Side-chain swaps in a minibinder against a fungal cyclin

The target is a cyclin from the Colletotrichum acutatum species complex.

Target sequence: MPDMSRFPDGIREMRPDIVRHLQVAHAMLGLLPETLFLSVNIVDRFCCEQSFCGEAYYKLIGCTALWIASKYIEAKGRVPSLKRLMQFIPEGYYRDERFFIRLEMDILTELK

Starting binder sequence: SEEEEEEEVEKTLRDLREVLRDALAKARSPSVSSSRRRSLRNMASFLRDLIFSLEENRRRRRRA

Predicted complex (target, then binder):
Amino acid sequence: MPDMSRFPDGIREMRPDIVRHLQVAHAMLGLLPETLFLSVNIVDRFCCEQSFCGEAYYKLIGCTALWIASKYIEAKGRVPSLKRLMQFIPEGYYRDERFFIRLEMDILTELK
Amino acid sequence: SEEEEEEEVEKTLRDLREVLRDALAKARSPSVSSSRRRSLRNMASFLRDLIFSLEENRRRRRRA
Repeated sequence: MPDMSRFPDGIREMRPDIVRHLQVAHAMLGLLPETLFLSVNIVDRFCCEQSFCGEAYYKLIGCTALWIASKYIEAKGRVPSLKRLMQFIPEGYYRDERFFIRLEMDILTELK
Repeated sequence: SEEEEEEEVEKTLRDLREVLRDALAKARSPSVSSSRRRSLRNMASFLRDLIFSLEENRRRRRRA
């Protein structure tokens, strides 16, 4: 169980909903359990080091983390497209795939 | 509804601006490493572009 005392208050309140959101996306995409576990780990580690809050941004981080995890764990043909991943983010907030690529680079840089 | 969607966008923008403000404040702290400061500034740049994009999207919808 992660140490919740290190997270900003907004993150602690939203985390159960975001983890549930990732669980739904993971199930619908048919990915391995390891992919879900790694994606949650990525989200927690990234958010723990940042004072980022807000549901929409957290969901964007979650979706990007799932993409990162899938590229690490899944066979090449099983990695979901960004188009499929974007279906799990509210329409009208994030329409530009370039933001996902930028966020992926920032997450990987922060976490190595 | 359209009114609920507008309120959610406004809440999102408010939250993103707060995150941006916090990242910039942390980037100015003398206790952070050079690597961490660069990461915070990159995230601030990302957040600025995201906020701008959402504001432009919102303005376009209001004109339509």

All structures and binding effects described here came from computation rather than measurement.

Trial 1. The change was T12V+K26V, and the computed verdict was stabilizing for binding. In the binder's first helix, Val12 kept threonine's contacts with target Ala56 and Tyr93 and added Glu91, while Val26 gave up lysine's hydrogen bond to target Ser51. Binder Asp15 also gained hydrogen bonds to the target backbone. Either swap could have been responsible, and this design became the reference, the best so far.

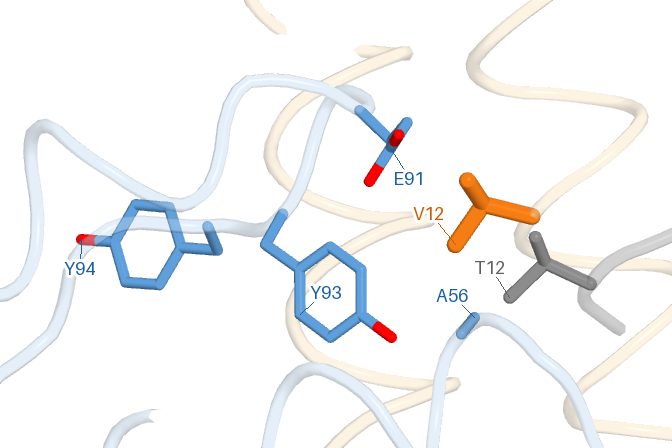
T12V beside target Ala56, Glu91, Tyr93 and Tyr94, with the old side chain gray, the new one orange and target residues blue. Throughout, dashed lines are the polar contacts of just the one model drawn; the discussion ignores those that don't recur across predictions.

Trial 2. In the model, E8K+L47F+N57L appeared to leave the binder far worse at binding. Binder Glu8 had lain near the like-charged target Glu91, Leu47 had rested on target Tyr57, and Asn57 had no steady partner. The variant could not be placed reliably, so crowding by the larger Phe47 remained a conjecture.

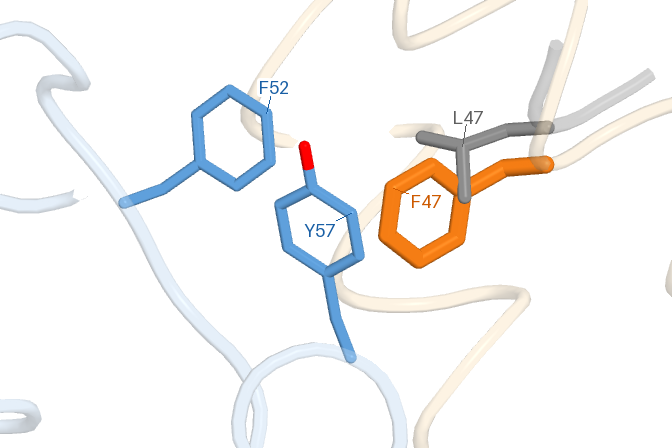
L47F near target Phe52 and Tyr57.

Trial 3. With E8N+R36H+F46I, predicted affinity fell sharply, and no dependable binding position emerged. In the second helix, binder Arg36 had hydrogen-bonded to target Glu49 and Ser51, and Phe46 had nestled among target Tyr57, Leu60, Phe99, Arg102 and Leu103. A smaller, branched isoleucine might fill that pocket poorly, although the swap was never tested alone.

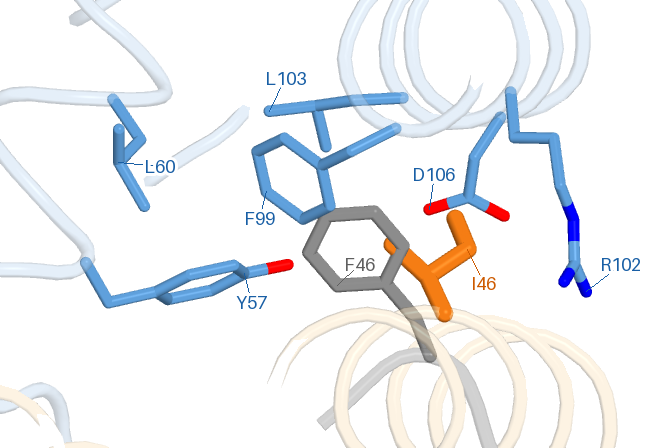
F46I among target Tyr57, Leu60, Phe99, Arg102 and Leu103.

Trial 4. L54K+N57R was expected to bind much more weakly than the reference. Binder Leu54 had lain against target Tyr93 and Tyr94, while Asn57 was unengaged. Two positive charges may have suited this aromatic patch badly, but the modelled complex was too uncertain to tell.

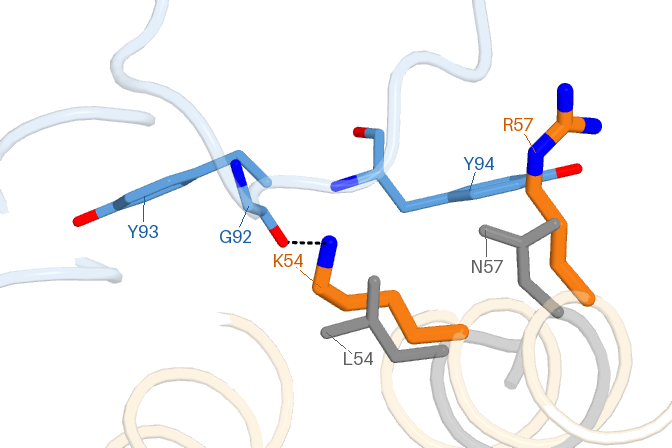
L54K+N57R near target Gly92, Tyr93 and Tyr94.

Trial 5. For R36E+L54I, the computed verdict was roughly neutral. Binder Glu36 lost arginine's hydrogen bonds to target Glu49 and Ser51, and Ile54 kept only Tyr93 of the two target tyrosines. New contacts, including a salt bridge from binder Lys11 to target Glu55, may have compensated. The reference stayed unchanged.

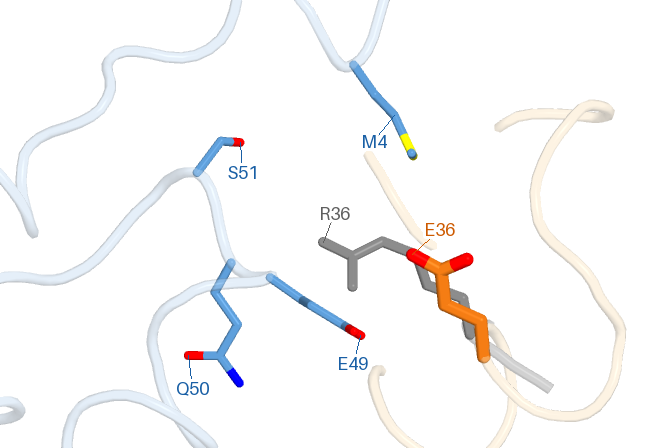
R36E near target Glu49, Gln50 and Ser51.

Trial 6. V19I+R60M appeared to make the modelled binder worse at binding. Binder Val19 had sat against target Phe52, and Arg60 had only grazed target Tyr94. The variant's position on the target was uncertain, and the contacts offered no explanation.

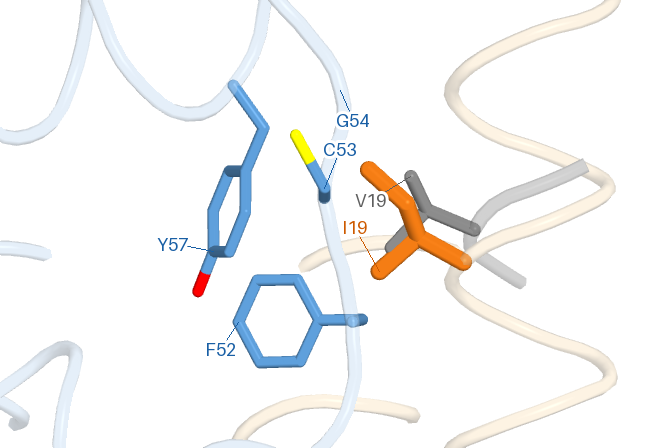
V19I near target Phe52, Cys53, Gly54 and Tyr57.

Trial 7. When L40A+N42R was introduced, predicted affinity rose. Binder Ala40 surrendered leucine's contact with target Phe52. Where asparagine had found no steady partner, binder Arg42 formed salt bridges with target Asp106 and Glu110. A long, positive side chain plausibly suited this acidic stretch of helix, though its effect was not isolated. Both swaps entered the reference.

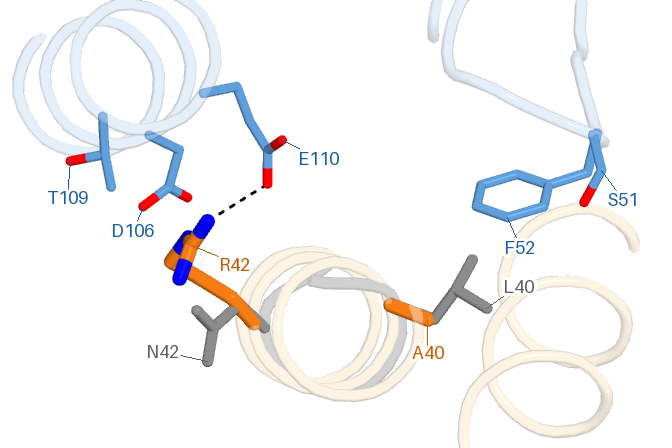
L40A+N42R with target Phe52, Asp106, Thr109 and Glu110.

Trial 8. A23S was expected to weaken binding. Both alanine and serine at this first-helix position touched target Phe52. Since the swap came alone, the likely cost was a polar hydroxyl against the aromatic ring, or serine's weaker tendency to form a helix.

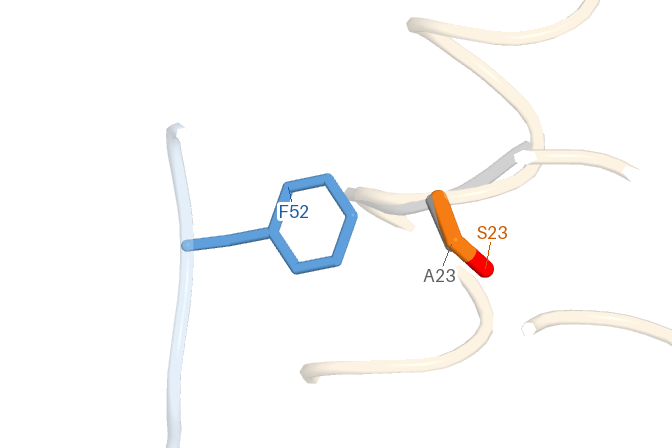
A23S beside target Phe52.

Trial 9. The computed verdict on V9T+L16F+S53P was strongly destabilizing for binding. Binder Phe16 added target Ala56 and Tyr94 to leucine's contact with Tyr57, but Thr9 lost target Gly92 and Pro53 lost target Phe99. Proline lacks the backbone amide hydrogen that a helix needs, so it may have distorted the second helix.

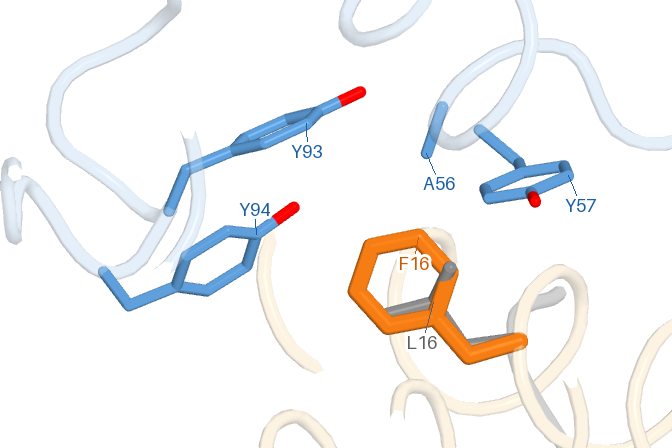
L16F among target Ala56, Tyr57, Tyr93 and Tyr94.

Trial 10. In the model, D22L+S35R+M43Q left the binder better at binding. Binder Leu22 offered target Phe52 a nonpolar neighbor in place of an acid, and Arg35 made a salt bridge to target Glu49 where serine had been idle. Binder Gln43 traded methionine's contacts with target Phe46 and Phe52 for a hydrogen bond to Gln50, while still touching Tyr57. The credit could not be divided, and all three were carried forward.

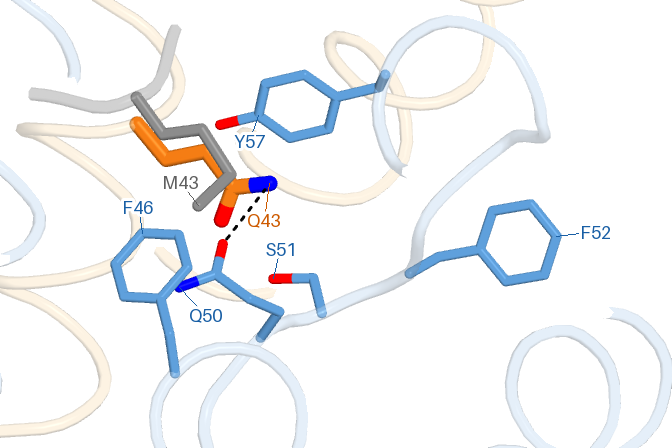
M43Q among target Phe46, Gln50, Phe52 and Tyr57.

Trial 11. With L22E+Q43M, predicted affinity dropped steeply. Binder Glu22 only brushed the target loop containing Phe52, and Met43 regained its aromatic contacts but lost the hydrogen bond to target Gln50. Having partly reversed the previous trial, this result suggested that Leu22, Gln43 or both mattered.

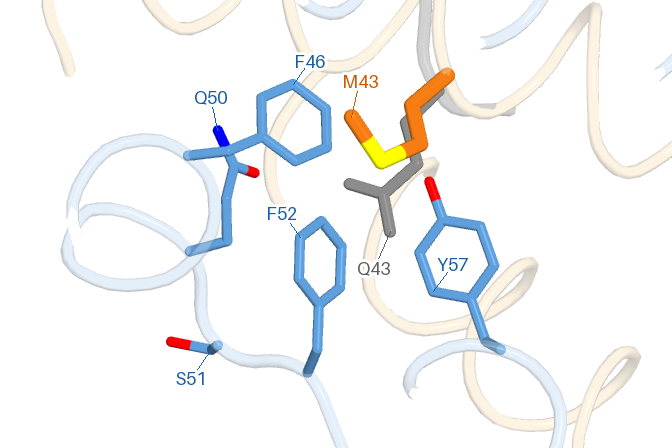
Q43M among target Phe46, Gln50, Phe52 and Tyr57.

Trial 12. Q43E+D49T+L50F was expected to bind far less tightly. Binder Glu43 hydrogen-bonded to the backbone of target Ser51 instead of to Gln50, and Thr49 forfeited aspartate's salt bridge with target Arg102. Binder Phe50 kept target Phe99 but exchanged Tyr93 for Leu60. The lost charge pair or the bulkier ring could each have contributed.

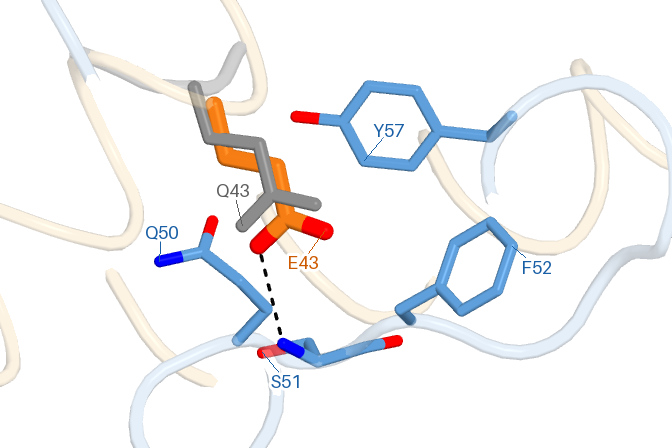
Q43E near target Gln50, Ser51, Phe52 and Tyr57.

Trial 13. For R36S+S39E, the computed verdict was destabilizing. Binder Ser36 lost arginine's hydrogen bonds to the backbone of target Glu49 and Gln50. Binder Glu39 put a negative charge beside target Glu110, where serine had made a hydrogen bond. Because losing Arg36 had been tolerated in trial 5, repulsion at position 39 seemed the likelier cause.

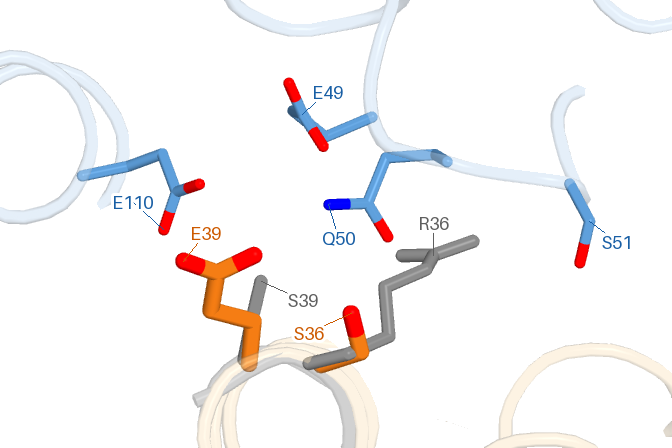
R36S+S39E near target Glu49, Gln50, Ser51 and Glu110.

Trial 14. N57Q appeared to improve modelled binding. Binder Asn57, late in the second helix, had by now come to touch target Tyr94. Glutamine kept that contact and, with one more methylene group, reached target Asp96 to form a hydrogen bond. Binder Ala23, Val26 and Ala40 also settled against target Phe52. The extra reach probably helped, and the swap joined the reference.

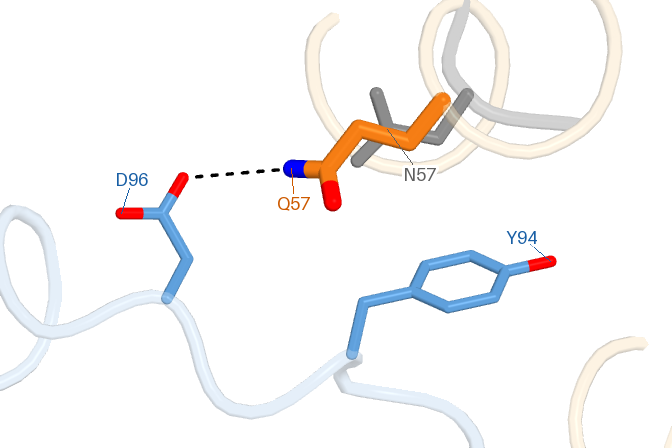
N57Q beside target Tyr94 and Asp96.

Trial 15. When V26R+S45D+R58Q was introduced, predicted affinity fell greatly. Binder Arg26 lost valine's contact with target Phe52, and Gln58 lost arginine's contact with target Tyr94. Binder Asp45 scarcely reached target Arg102 despite their opposite charges, whereas serine had hydrogen-bonded to it. No single loss could be blamed.

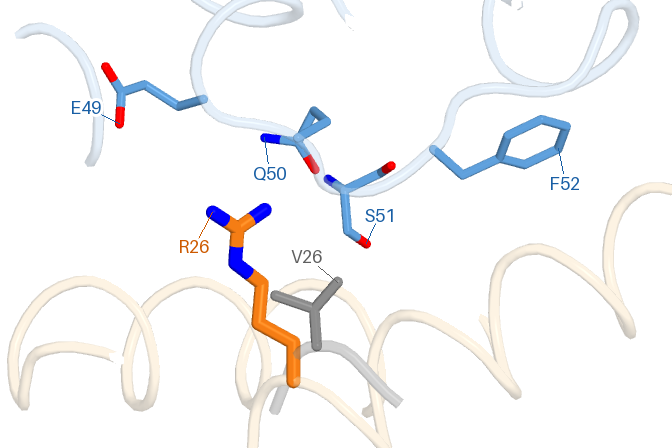
V26R near target Glu49, Gln50, Ser51 and Phe52.

Trial 16. V9T+S53P was expected to bind much more weakly than the reference. Binder Thr9 lost valine's contacts with target Gly92 and Tyr94, and Pro53 hardly met target Phe99. Farther along the second helix, Gln57 and Arg61 also let go of the target, consistent with a proline kink. The pair was thus costly even without L16F, though its two swaps were never separated.

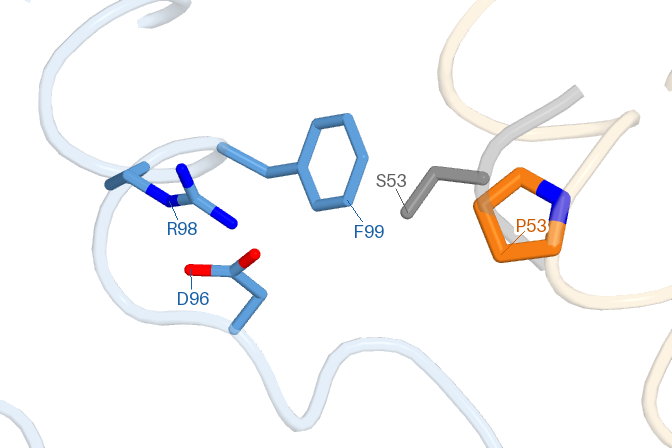
S53P near target Asp96, Arg98 and Phe99.

The best design overall was the reference from trial 14, carrying T12V+D22L+K26V+S35R+L40A+N42R+M43Q+N57Q. Its interface was modelled with confidence, and it was predicted to bind far better than the starting design.

Final binder sequence: SEEEEEEEVEKVLRDLREVLRLALAVARSPSVSSRRRRSARRQASFLRDLIFSLEEQRRRRRRA

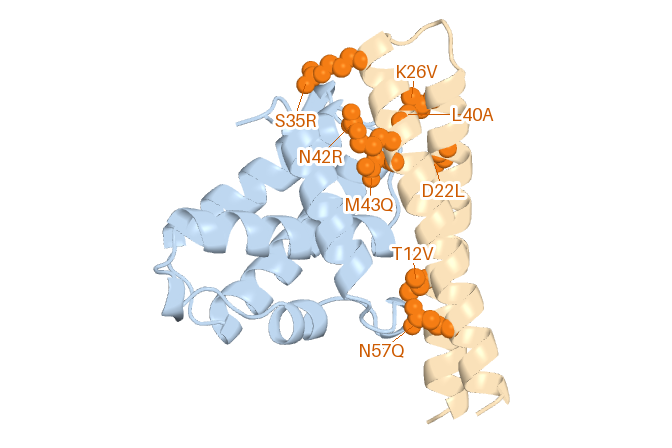
The final complex, with the target pale blue, the binder pale orange and side chains that differ from the start as orange spheres.

The predictions favored a nonpolar core, although most positions were tested only in combination. Binder Phe46 filled the pocket lined by target Tyr57, Leu60, Phe99 and Leu103, with aliphatic Leu16, Val19, Leu47, Leu50 and Leu54 covering the surrounding aromatic rings. Target Phe52 was best met by binder Leu22, Ala23 and Val26, and the target loop around Gly92 by binder Val9 and Val12.

Around this core, the predictions favored complementary polar groups: binder Arg35 and Arg42 for target Glu49, Asp106 and Glu110, binder Ser39 for target Glu110, and binder Ser45 and Asp49 for target Arg102. Binder Asp15 bonded to the target backbone, Gln43 supplied a neutral hydrogen-bonding group, and Gln57 reached target Asp96. The predictions disfavored serine at binder position 23 and, less certainly, charged side chains facing target Phe52, an acid beside target Glu110, and proline within the second helix.